Interviewer: What chemical problem does this site pose?

Designer: The target, a death-on-curing family toxin from an Enterobacteriaceae type II toxin-antitoxin system, presents greasy helical surfaces bordered by acidic and basic residues. A binder has to cover the former while accommodating the charges. All structures and binding effects here are computed, not measured.

Interviewer: The target sequence is: MRHISPEELIALHDANINRYGGLPGMSDPGRAEAIIGRVQASVAYEEITDLFEVSATYLVATARGHIFNDANKRTALNSALLFLRRNGVQV

The starting nanobody, which receives the mutations, is: QVQLQESGGGLVQPGGSLRLSCAASGRIPDLNIMSWFRQAPGKEREFVAVAVFEFGVKFYADSVQGRFTVSRDDAKNTVYLQMNSLKPEDTAVYYCAIELFDDYAYGTRYWGQGTQVTVSA

Predicted starting complex, target first:
């Protein structure tokens, strides 16, 4: 299983802001790293093995984590889809 | 803290339909993950479907794609699994699960007790 890095999550968000507009930046420095770490920890501790379940975890954790000043829902969706594509699921 | 109760299982002939319900007790945050699983005798529990209703996102296992549909009632406290074109291989105990996230994005999964679905002539 190939996970998303905090750096990749930030890059997805920056691309969203450039494409669709919005307020750039993070609400709290380092929050991207914390959220990505929590997703991976949750997947490991709950023994989540199905890619769609892991994708849903990325979606909800990113959206709920309030990582960025704006566009958190769009970035959350993009991270969930990137995770699926990285793991061989056509979406 | 949250409790889930499945219902609607039973005996049905091949080609038939059933609708399972998953009722949740207590207050549930709007942003959560609802899943359905099943476990046939002698087999490991397997993924059936997952939904994040607040995003309009739903995914299904290949074996049920096109036959099963997840939905939620307007009050947002009951989730349904509509099962159409049932086959003997769909025979299993069906479980719902919900993952809830705290303010720090830690997820905790809660499981229902299960409801039996039997598909046979």
């Amino acid at each position: 299983m190939r996970h998303i890095s905090p750096e990749e999550l930030i890059a997805l968000h920056d691309a969203n802001i450039n494409r669709y507009g919005g307020l750039p930046g993070m609400s709290d420095p380092g929050r991207a790293e914390a959220i990505i770490g929590r997703v991976q920890a949750s997947v490991a501790y709950e023994e989540i093995t199905d890619l769609f379940e892991v994708s849903a975890t990325y979606l909800v954790a990113t959206a709920r984590g309030h990582i960025f000043n704006d566009a958190n829902k769009r970035t959350a969706l993009n991270s969930a889809l990137l995770f699926l594509r990285r793991n061989g699921v056509q979406v | 803290q949250v409790q889930l109760q499945e219902s609607g299982g039973g005996l049905v002939q091949p080609g038939g339909s059933l609708r399972l319900s998953c009722a949740a007790s207590g207050r549930i945050p709007d942003l959560n993950i609802m899943s359905w699983f099943r476990q046939a005798p002698g087999k490991e529990r397997e993924f059936v479907a997952v939904a994040v209703f607040e995003f309009g996102v739903k995914f299904y296992a290949d074996s049920v794609q096109g036959r099963f549909t997840v939905s939620r009632d307007d009050a947002k406290n009951t989730v349904y699994l509509q099962m159409n074109s049932l086959k003997p291989e769909d025979t299993a105990v069906y479980y719902c699960a919900i993952e809830l996230f705290d303010d720090y994005a830690y997820g905790t999964r809660y499981w229902g007790q299960g409801t039996q679905v039997t598909v046979s002539a």

Numbering is sequential along each chain. True or false: mutating phenylalanine 59 to isoleucine is predicted to outperform this parent sequence.

Designer: False, it is predicted to do far worse. In the binder's CDR2 loop, Phe59 rests on target Phe52 and Leu84, and the mutant has no reliable docking arrangement. Isoleucine, branched close to the backbone, may fit that patch poorly.

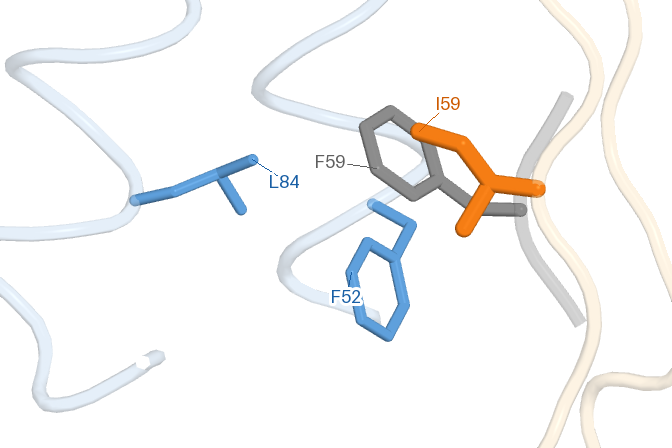
Phenylalanine 59 to isoleucine near target Phe52 and Leu84, with the old side chain gray, the new orange and target residues blue. These views use one predicted model apiece and draw its polar contacts as dashes; a bond that most other predictions lack is treated as absent in the text.

Interviewer: Do isoleucine 33 to glutamate, serine 35 to alanine, phenylalanine 55 to valine and aspartate 102 to arginine together hurt or help?

Designer: They hurt predicted binding badly, leaving no trustworthy placement. Binder Ile33, in CDR1, normally covers target Ala56, Thr57 and Val60. Burying a charge there could be costly, but four mutations share the blame.

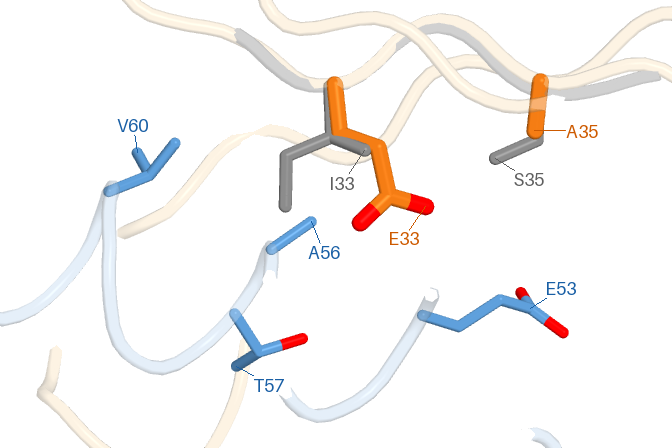
Isoleucine 33 to glutamate and serine 35 to alanine, overlaid on the earlier pose, near target Glu53, Ala56, Thr57 and Val60.

Interviewer: In CDR3, do phenylalanine 101 to isoleucine, aspartate 102 to lysine and arginine 109 to isoleucine strengthen or weaken binding?

Designer: They are predicted to weaken it greatly, with no dependable pose. The binder gives up a ring against target Thr57, Val60 and Ala61 and a salt bridge to Glu53, while lysine may repel target Arg64. Any of these could matter.

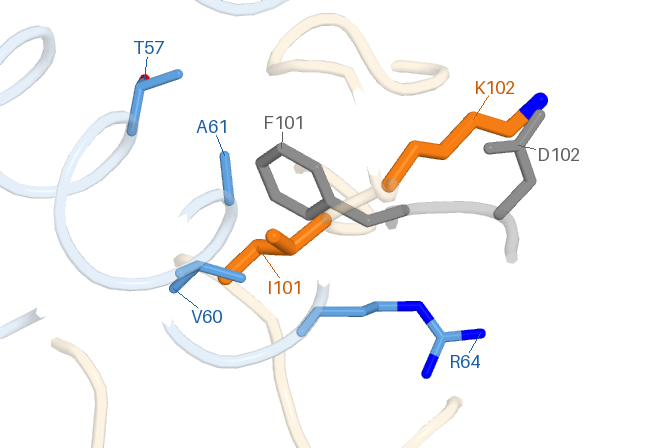
Phenylalanine 101 to isoleucine and aspartate 102 to lysine, overlaid on the earlier pose, near target Thr57, Val60, Ala61 and Arg64.

Interviewer: Is phenylalanine 55 to valine alone predicted to give the better binder?

Designer: No, a far worse one, without a credible pose. The CDR2 ring spans target Leu59, Ala63 and Lys73, and valine is probably too short to do that.

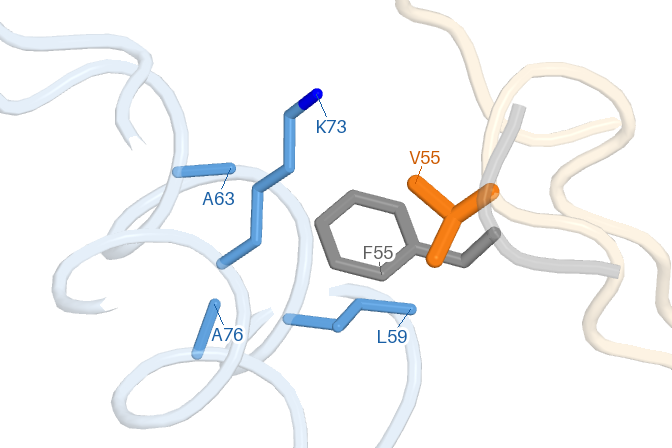
Phenylalanine 55 to valine near target Leu59, Ala63, Lys73 and Ala76.

Interviewer: Claim: phenylalanine 101 to tryptophan beats the parent sequence. Agree or disagree?

Designer: Agree, it is predicted to bind better. Tryptophan keeps the contacts with target Thr57, Val60, Ala61 and Arg64 and adds Arg38, Val39 and Ser42. The broader coverage seems to outweigh binder Asp102 losing its backbone hydrogen bond to Arg64. This becomes the parent sequence.

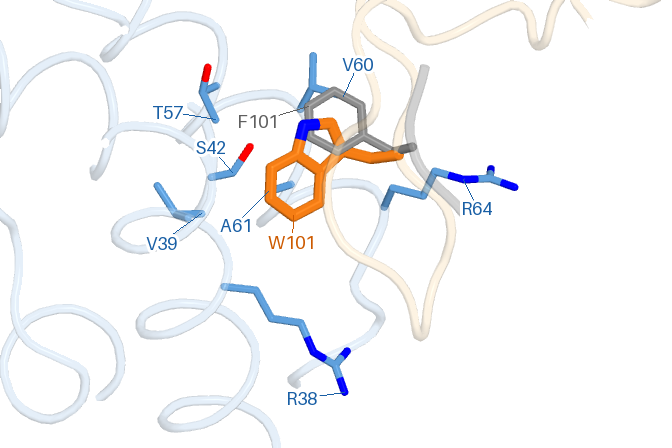
Phenylalanine 101 to tryptophan among target Arg38, Val39, Ser42, Thr57, Val60, Ala61 and Arg64.

Interviewer: True or false: adding glutamate 99 to glutamine, alanine 105 to leucine and glycine 107 to alanine improves predicted binding.

Designer: True, and all three CDR3 mutations carry forward. Where glutamate only grazes the target, Gln99 lies against Ile48 and hydrogen-bonds to Thr57; a neutral amide may sit more comfortably near the acidic Glu53. Binder Ala107 gains a backbone hydrogen bond to target Ser42, while Leu105 makes little contact. The credit cannot be divided.

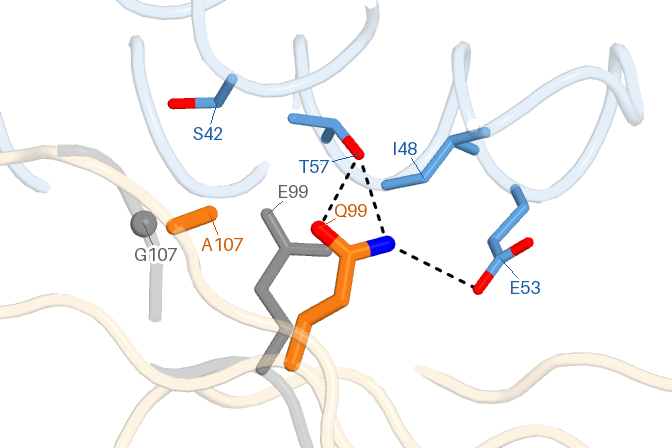
Glutamate 99 to glutamine and glycine 107 to alanine near target Ser42, Ile48, Glu53 and Thr57.

Interviewer: Do aspartate 30 to tryptophan, tyrosine 104 to aspartate and alanine 107 to threonine hurt or help?

Designer: They hurt considerably in the prediction. Binder Thr107 adds contacts with target Ser42, but Trp30 finds no lasting partner. Binder positions 30 and 31 lose their backbone hydrogen bonds to target Arg64, and Gln99 loses its bond to Thr57. The scattered losses may outweigh the local gain.

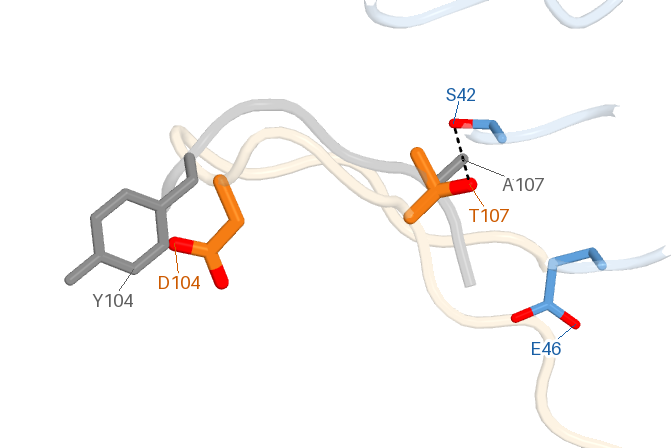
Alanine 107 to threonine and tyrosine 104 to aspartate, with target Ser42 and Glu46.

Interviewer: Do isoleucine 33 to proline, valine 50 to alanine and glutamine 99 to asparagine strengthen or weaken binding?

Designer: They are predicted to weaken it sharply, and the placement becomes uncertain. Proline may distort CDR1, alanine offers less surface to target Phe52, and asparagine may fall short of target Thr57. None is isolated here.

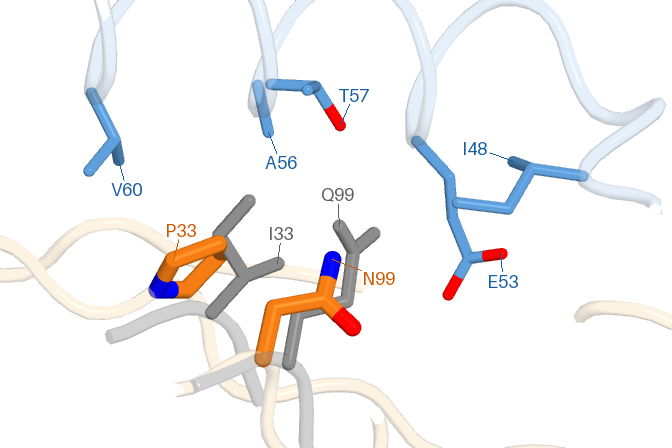
Isoleucine 33 to proline and glutamine 99 to asparagine near target Ile48, Glu53, Ala56, Thr57 and Val60.

Interviewer: Is leucine 31 to glycine predicted to give the better binder?

Designer: No, a comparable one, so the parent sequence stays. This CDR1 position loses its packing and backbone hydrogen bond with target Arg64, but binder Glu54 forms a salt bridge to that arginine, which may compensate.

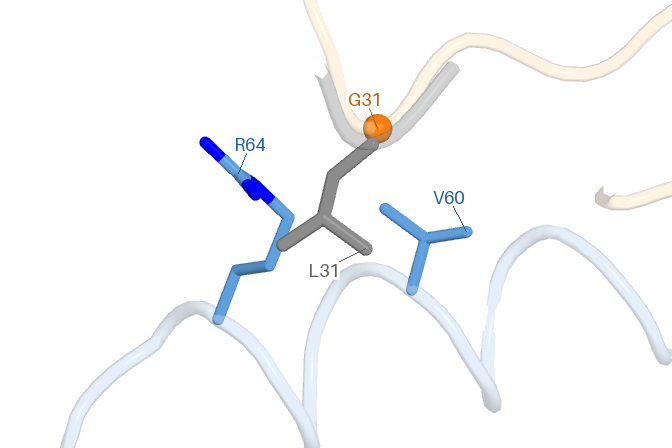
Leucine 31 to glycine near target Val60 and Arg64.

Interviewer: Claim: tyrosine 104 to aspartate alone improves on the parent sequence. Agree or disagree?

Designer: Disagree; predicted binding is worse. Aspartate keeps the backbone hydrogen bond to target Arg38 and adds a salt bridge to Arg64. However, binder Asp30 and Leu31 lose their bonds to Arg64, and Tyr106 leaves Arg38. The new charge pair may displace more than it contributes.

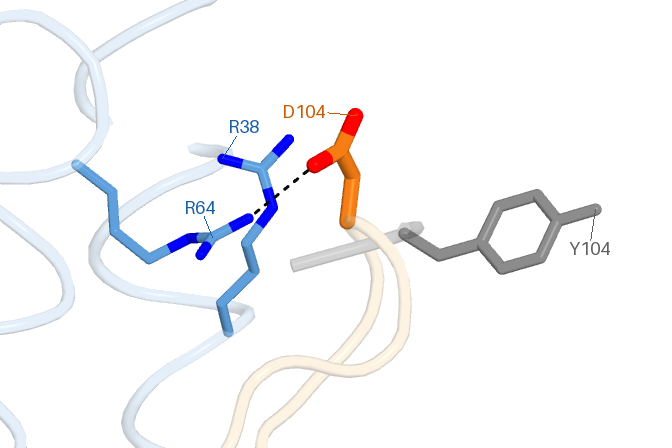
Tyrosine 104 to aspartate with target Arg38 and Arg64.

Interviewer: True or false: leucine 31 to isoleucine, glutamine 99 to alanine, tyrosine 104 to serine and alanine 107 to tyrosine would outperform the parent sequence.

Designer: False, this mutant is predicted to underperform. Binder Tyr107 spreads across target Ser42, Glu46, Ile48 and Thr57, but Ala99 and Ser104 have no stable contacts. Added bulk apparently fails to replace the hydrogen bonds lost at all four positions.

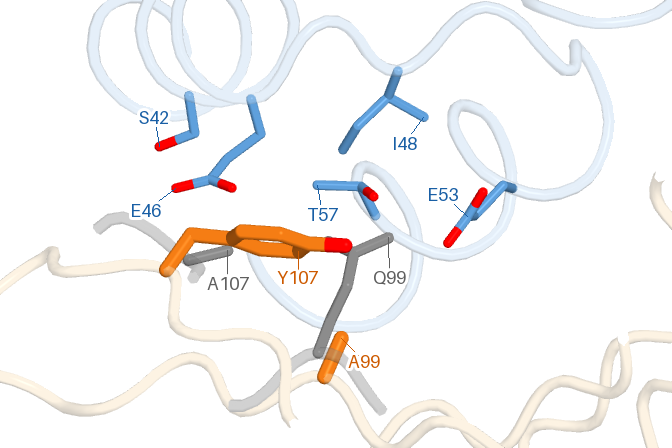
Alanine 107 to tyrosine and glutamine 99 to alanine near target Ser42, Glu46, Ile48, Glu53 and Thr57.

Interviewer: Do isoleucine 33 to tyrosine, glutamine 99 to histidine, leucine 105 to tyrosine and threonine 108 to asparagine hurt or help?

Designer: They hurt predicted binding. Binder Tyr33 keeps its packing and adds hydrogen bonds to target Thr57 and the Glu53 backbone. His99 trades target Ile48 and Thr57 for a bond to Glu53, and CDR1 loses its backbone bonds to Arg64. With gains and losses mixed, the contacts give no clear cause.

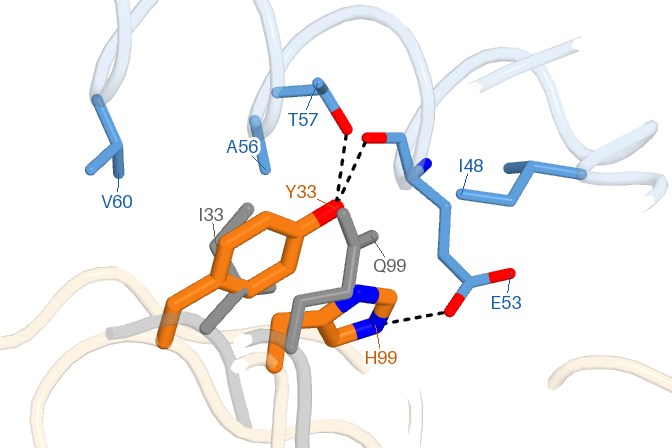
Isoleucine 33 to tyrosine and glutamine 99 to histidine near target Ile48, Glu53, Ala56, Thr57 and Val60.

Interviewer: Do serine 35 to alanine, leucine 105 to isoleucine and arginine 109 to asparagine strengthen or weaken binding?

Designer: They are predicted to weaken it severely, with no convincing pose. Binder Arg109 normally hydrogen-bonds to target Glu46 and pairs with Glu53, while the other two only brush the surface. That makes the arginine mutation a suspect, though an unproven one.

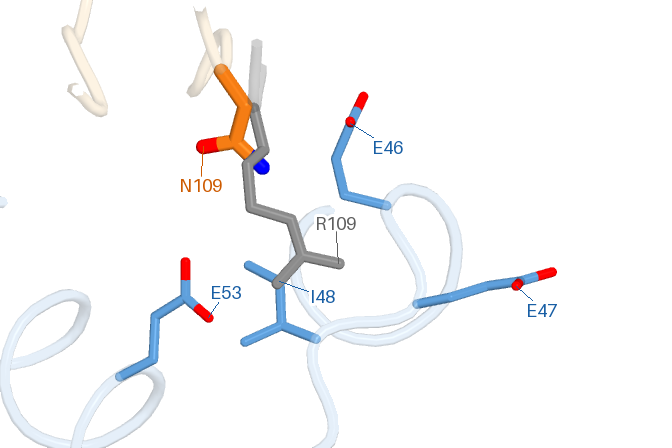
Arginine 109 to asparagine near target Glu46, Glu47, Ile48 and Glu53.

Interviewer: Are tyrosine 104 to glutamine, tyrosine 106 to phenylalanine and arginine 109 to threonine predicted to give the better binder?

Designer: No, a comparable one, and they are not kept. Binder Gln104 retains the backbone bond to target Arg38, though Phe106 loses contact. Thr109 hydrogen-bonds to target Glu46, and binder Ser35 bonds to Glu53. Neutral partners can apparently stand in for the salt bridge.

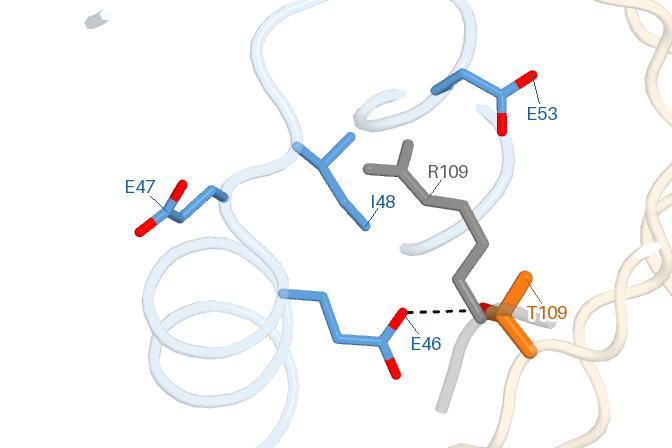
Arginine 109 to threonine near target Glu46, Glu47, Ile48 and Glu53.

Interviewer: Claim: tyrosine 106 to leucine makes a better binder. Agree or disagree?

Designer: Disagree; it is predicted to bind worse. Both side chains lie against target Arg38, so the contacts alone don't explain it. A flat ring may suit arginine's planar, charged tip better.

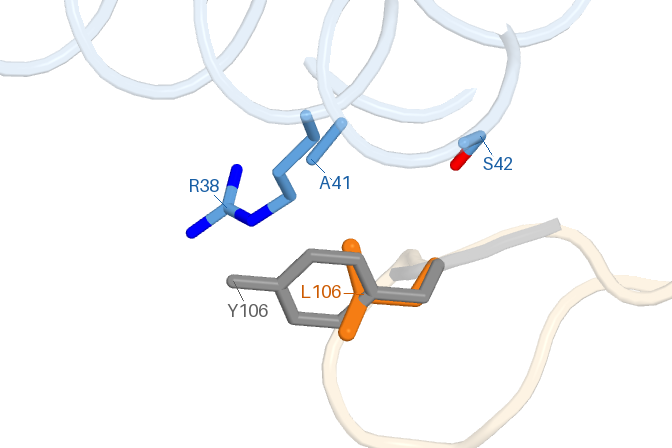
Tyrosine 106 to leucine near target Arg38, Ala41 and Ser42.

Interviewer: True or false: leucine 31 to phenylalanine, phenylalanine 55 to leucine, leucine 105 to phenylalanine and tyrosine 106 to methionine would outperform the parent sequence.

Designer: False, predicted binding falls. Binder Leu55 still reaches target Leu59, Ala63 and Lys73, and Phe105 gains Arg38, Arg64 and Gly65. But Met106 leaves target Arg38, and Phe31 lacks the backbone bond to Arg64. Those losses may dominate.

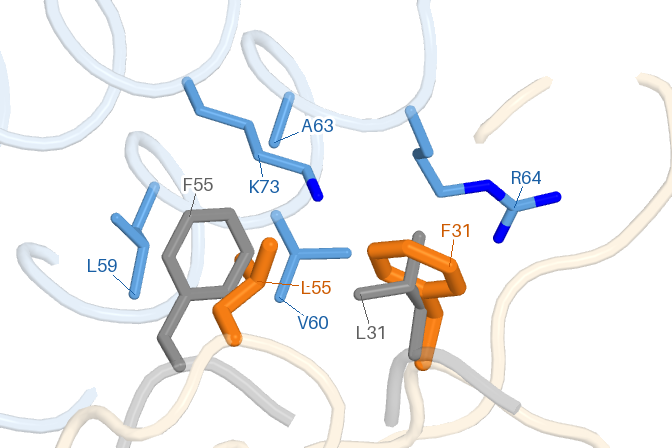
Phenylalanine 55 to leucine and leucine 31 to phenylalanine near target Leu59, Val60, Ala63, Arg64 and Lys73.

Interviewer: Do leucine 31 to glycine, isoleucine 33 to valine, tryptophan 101 to phenylalanine and tyrosine 106 to phenylalanine hurt or help?

Designer: They help predicted binding, giving a new parent sequence. Binder Gly31 keeps the backbone bond to target Arg64, and Phe106 stays on Arg38. Val33 and Phe101 touch less than their predecessors, yet binder Phe37, Phe55 and Phe59 gain target Asp50, Val60 and Leu81, respectively. Smaller side chains may together let the binder settle better.

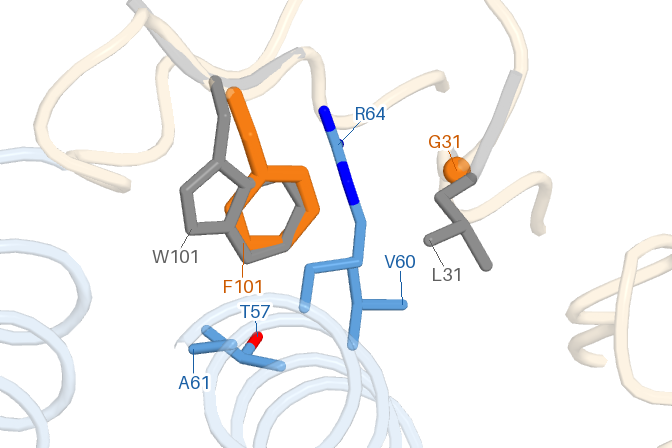
Tryptophan 101 to phenylalanine and leucine 31 to glycine near target Thr57, Val60, Ala61 and Arg64.

Interviewer: Do phenylalanine 59 to tyrosine, phenylalanine 101 to aspartate and arginine 109 to tryptophan strengthen or weaken binding?

Designer: They are predicted to weaken it drastically, leaving the pose unresolved. A hydroxyl meets the target's greasy Phe52 patch, a charge faces Val60, and the partner for Glu46, Glu47 and Glu53 disappears. Each is a plausible cost.

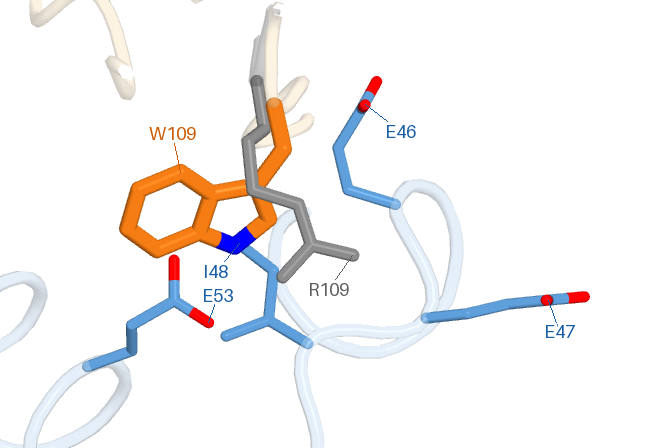
Arginine 109 to tryptophan, overlaid on the earlier pose, near target Glu46, Glu47, Ile48 and Glu53.

Interviewer: Is phenylalanine 59 to leucine predicted to give the better binder?

Designer: No, about an equal one, so phenylalanine stays. Leucine loses target Leu81 and Leu84 but holds Phe52, perhaps the contact that matters most. Isoleucine's poor showing suggests that shape counts, although its parent sequence differs.

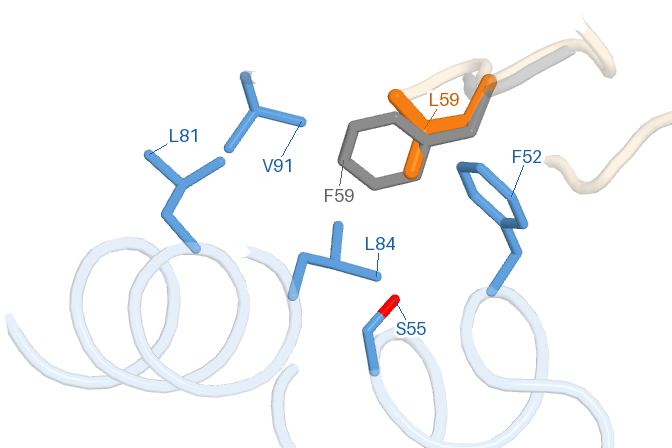
Phenylalanine 59 to leucine near target Phe52, Ser55, Leu81, Leu84 and Val91.

Interviewer: Which design comes out best overall?

Designer: The one carrying Gly31, Val33, Gln99, Leu105, Phe106 and Ala107, with position 101 back at phenylalanine. It is predicted to bind far better than the start, with a confidently modelled interface.

Its sequence is: QVQLQESGGGLVQPGGSLRLSCAASGRIPDGNVMSWFRQAPGKEREFVAVAVFEFGVKFYADSVQGRFTVSRDDAKNTVYLQMNSLKPEDTAVYYCAIQLFDDYLFATRYWGQGTQVTVSA

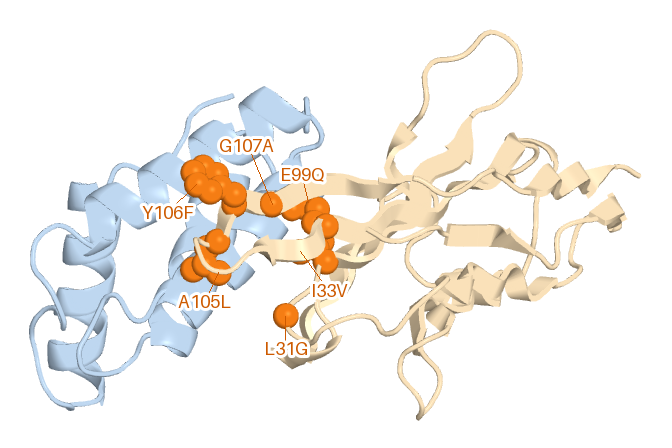
The final complex, with the target pale blue, the binder pale orange and side chains that differ from the start as orange spheres.

Interviewer: What does this target want from a binder?

Designer: The predictions favor hydrophobic coverage of target Phe52, Ala56, Leu59 and Val60. On the binder, that means phenylalanine at 55, phenylalanine or leucine at 59, an aromatic ring at 101 and compact aliphatic side chains at 33, 50 and 52. Around that core, they favor glutamine at 99 for target Thr57, a ring at 106 against Arg38, and backbone hydrogen bonds from 31, 104 and 107 to Arg64, Arg38 and Ser42. Arginine at 109 suits the target's glutamates, though threonine is tolerated in one combination.

They disfavor valine at 55, isoleucine at 59, aspartate at 104 and leucine at 106. Charges at 33 or 101 look risky, though they appear only in combinations. Above all, they favor keeping the interface intact over gaining one contact that disturbs its neighbors.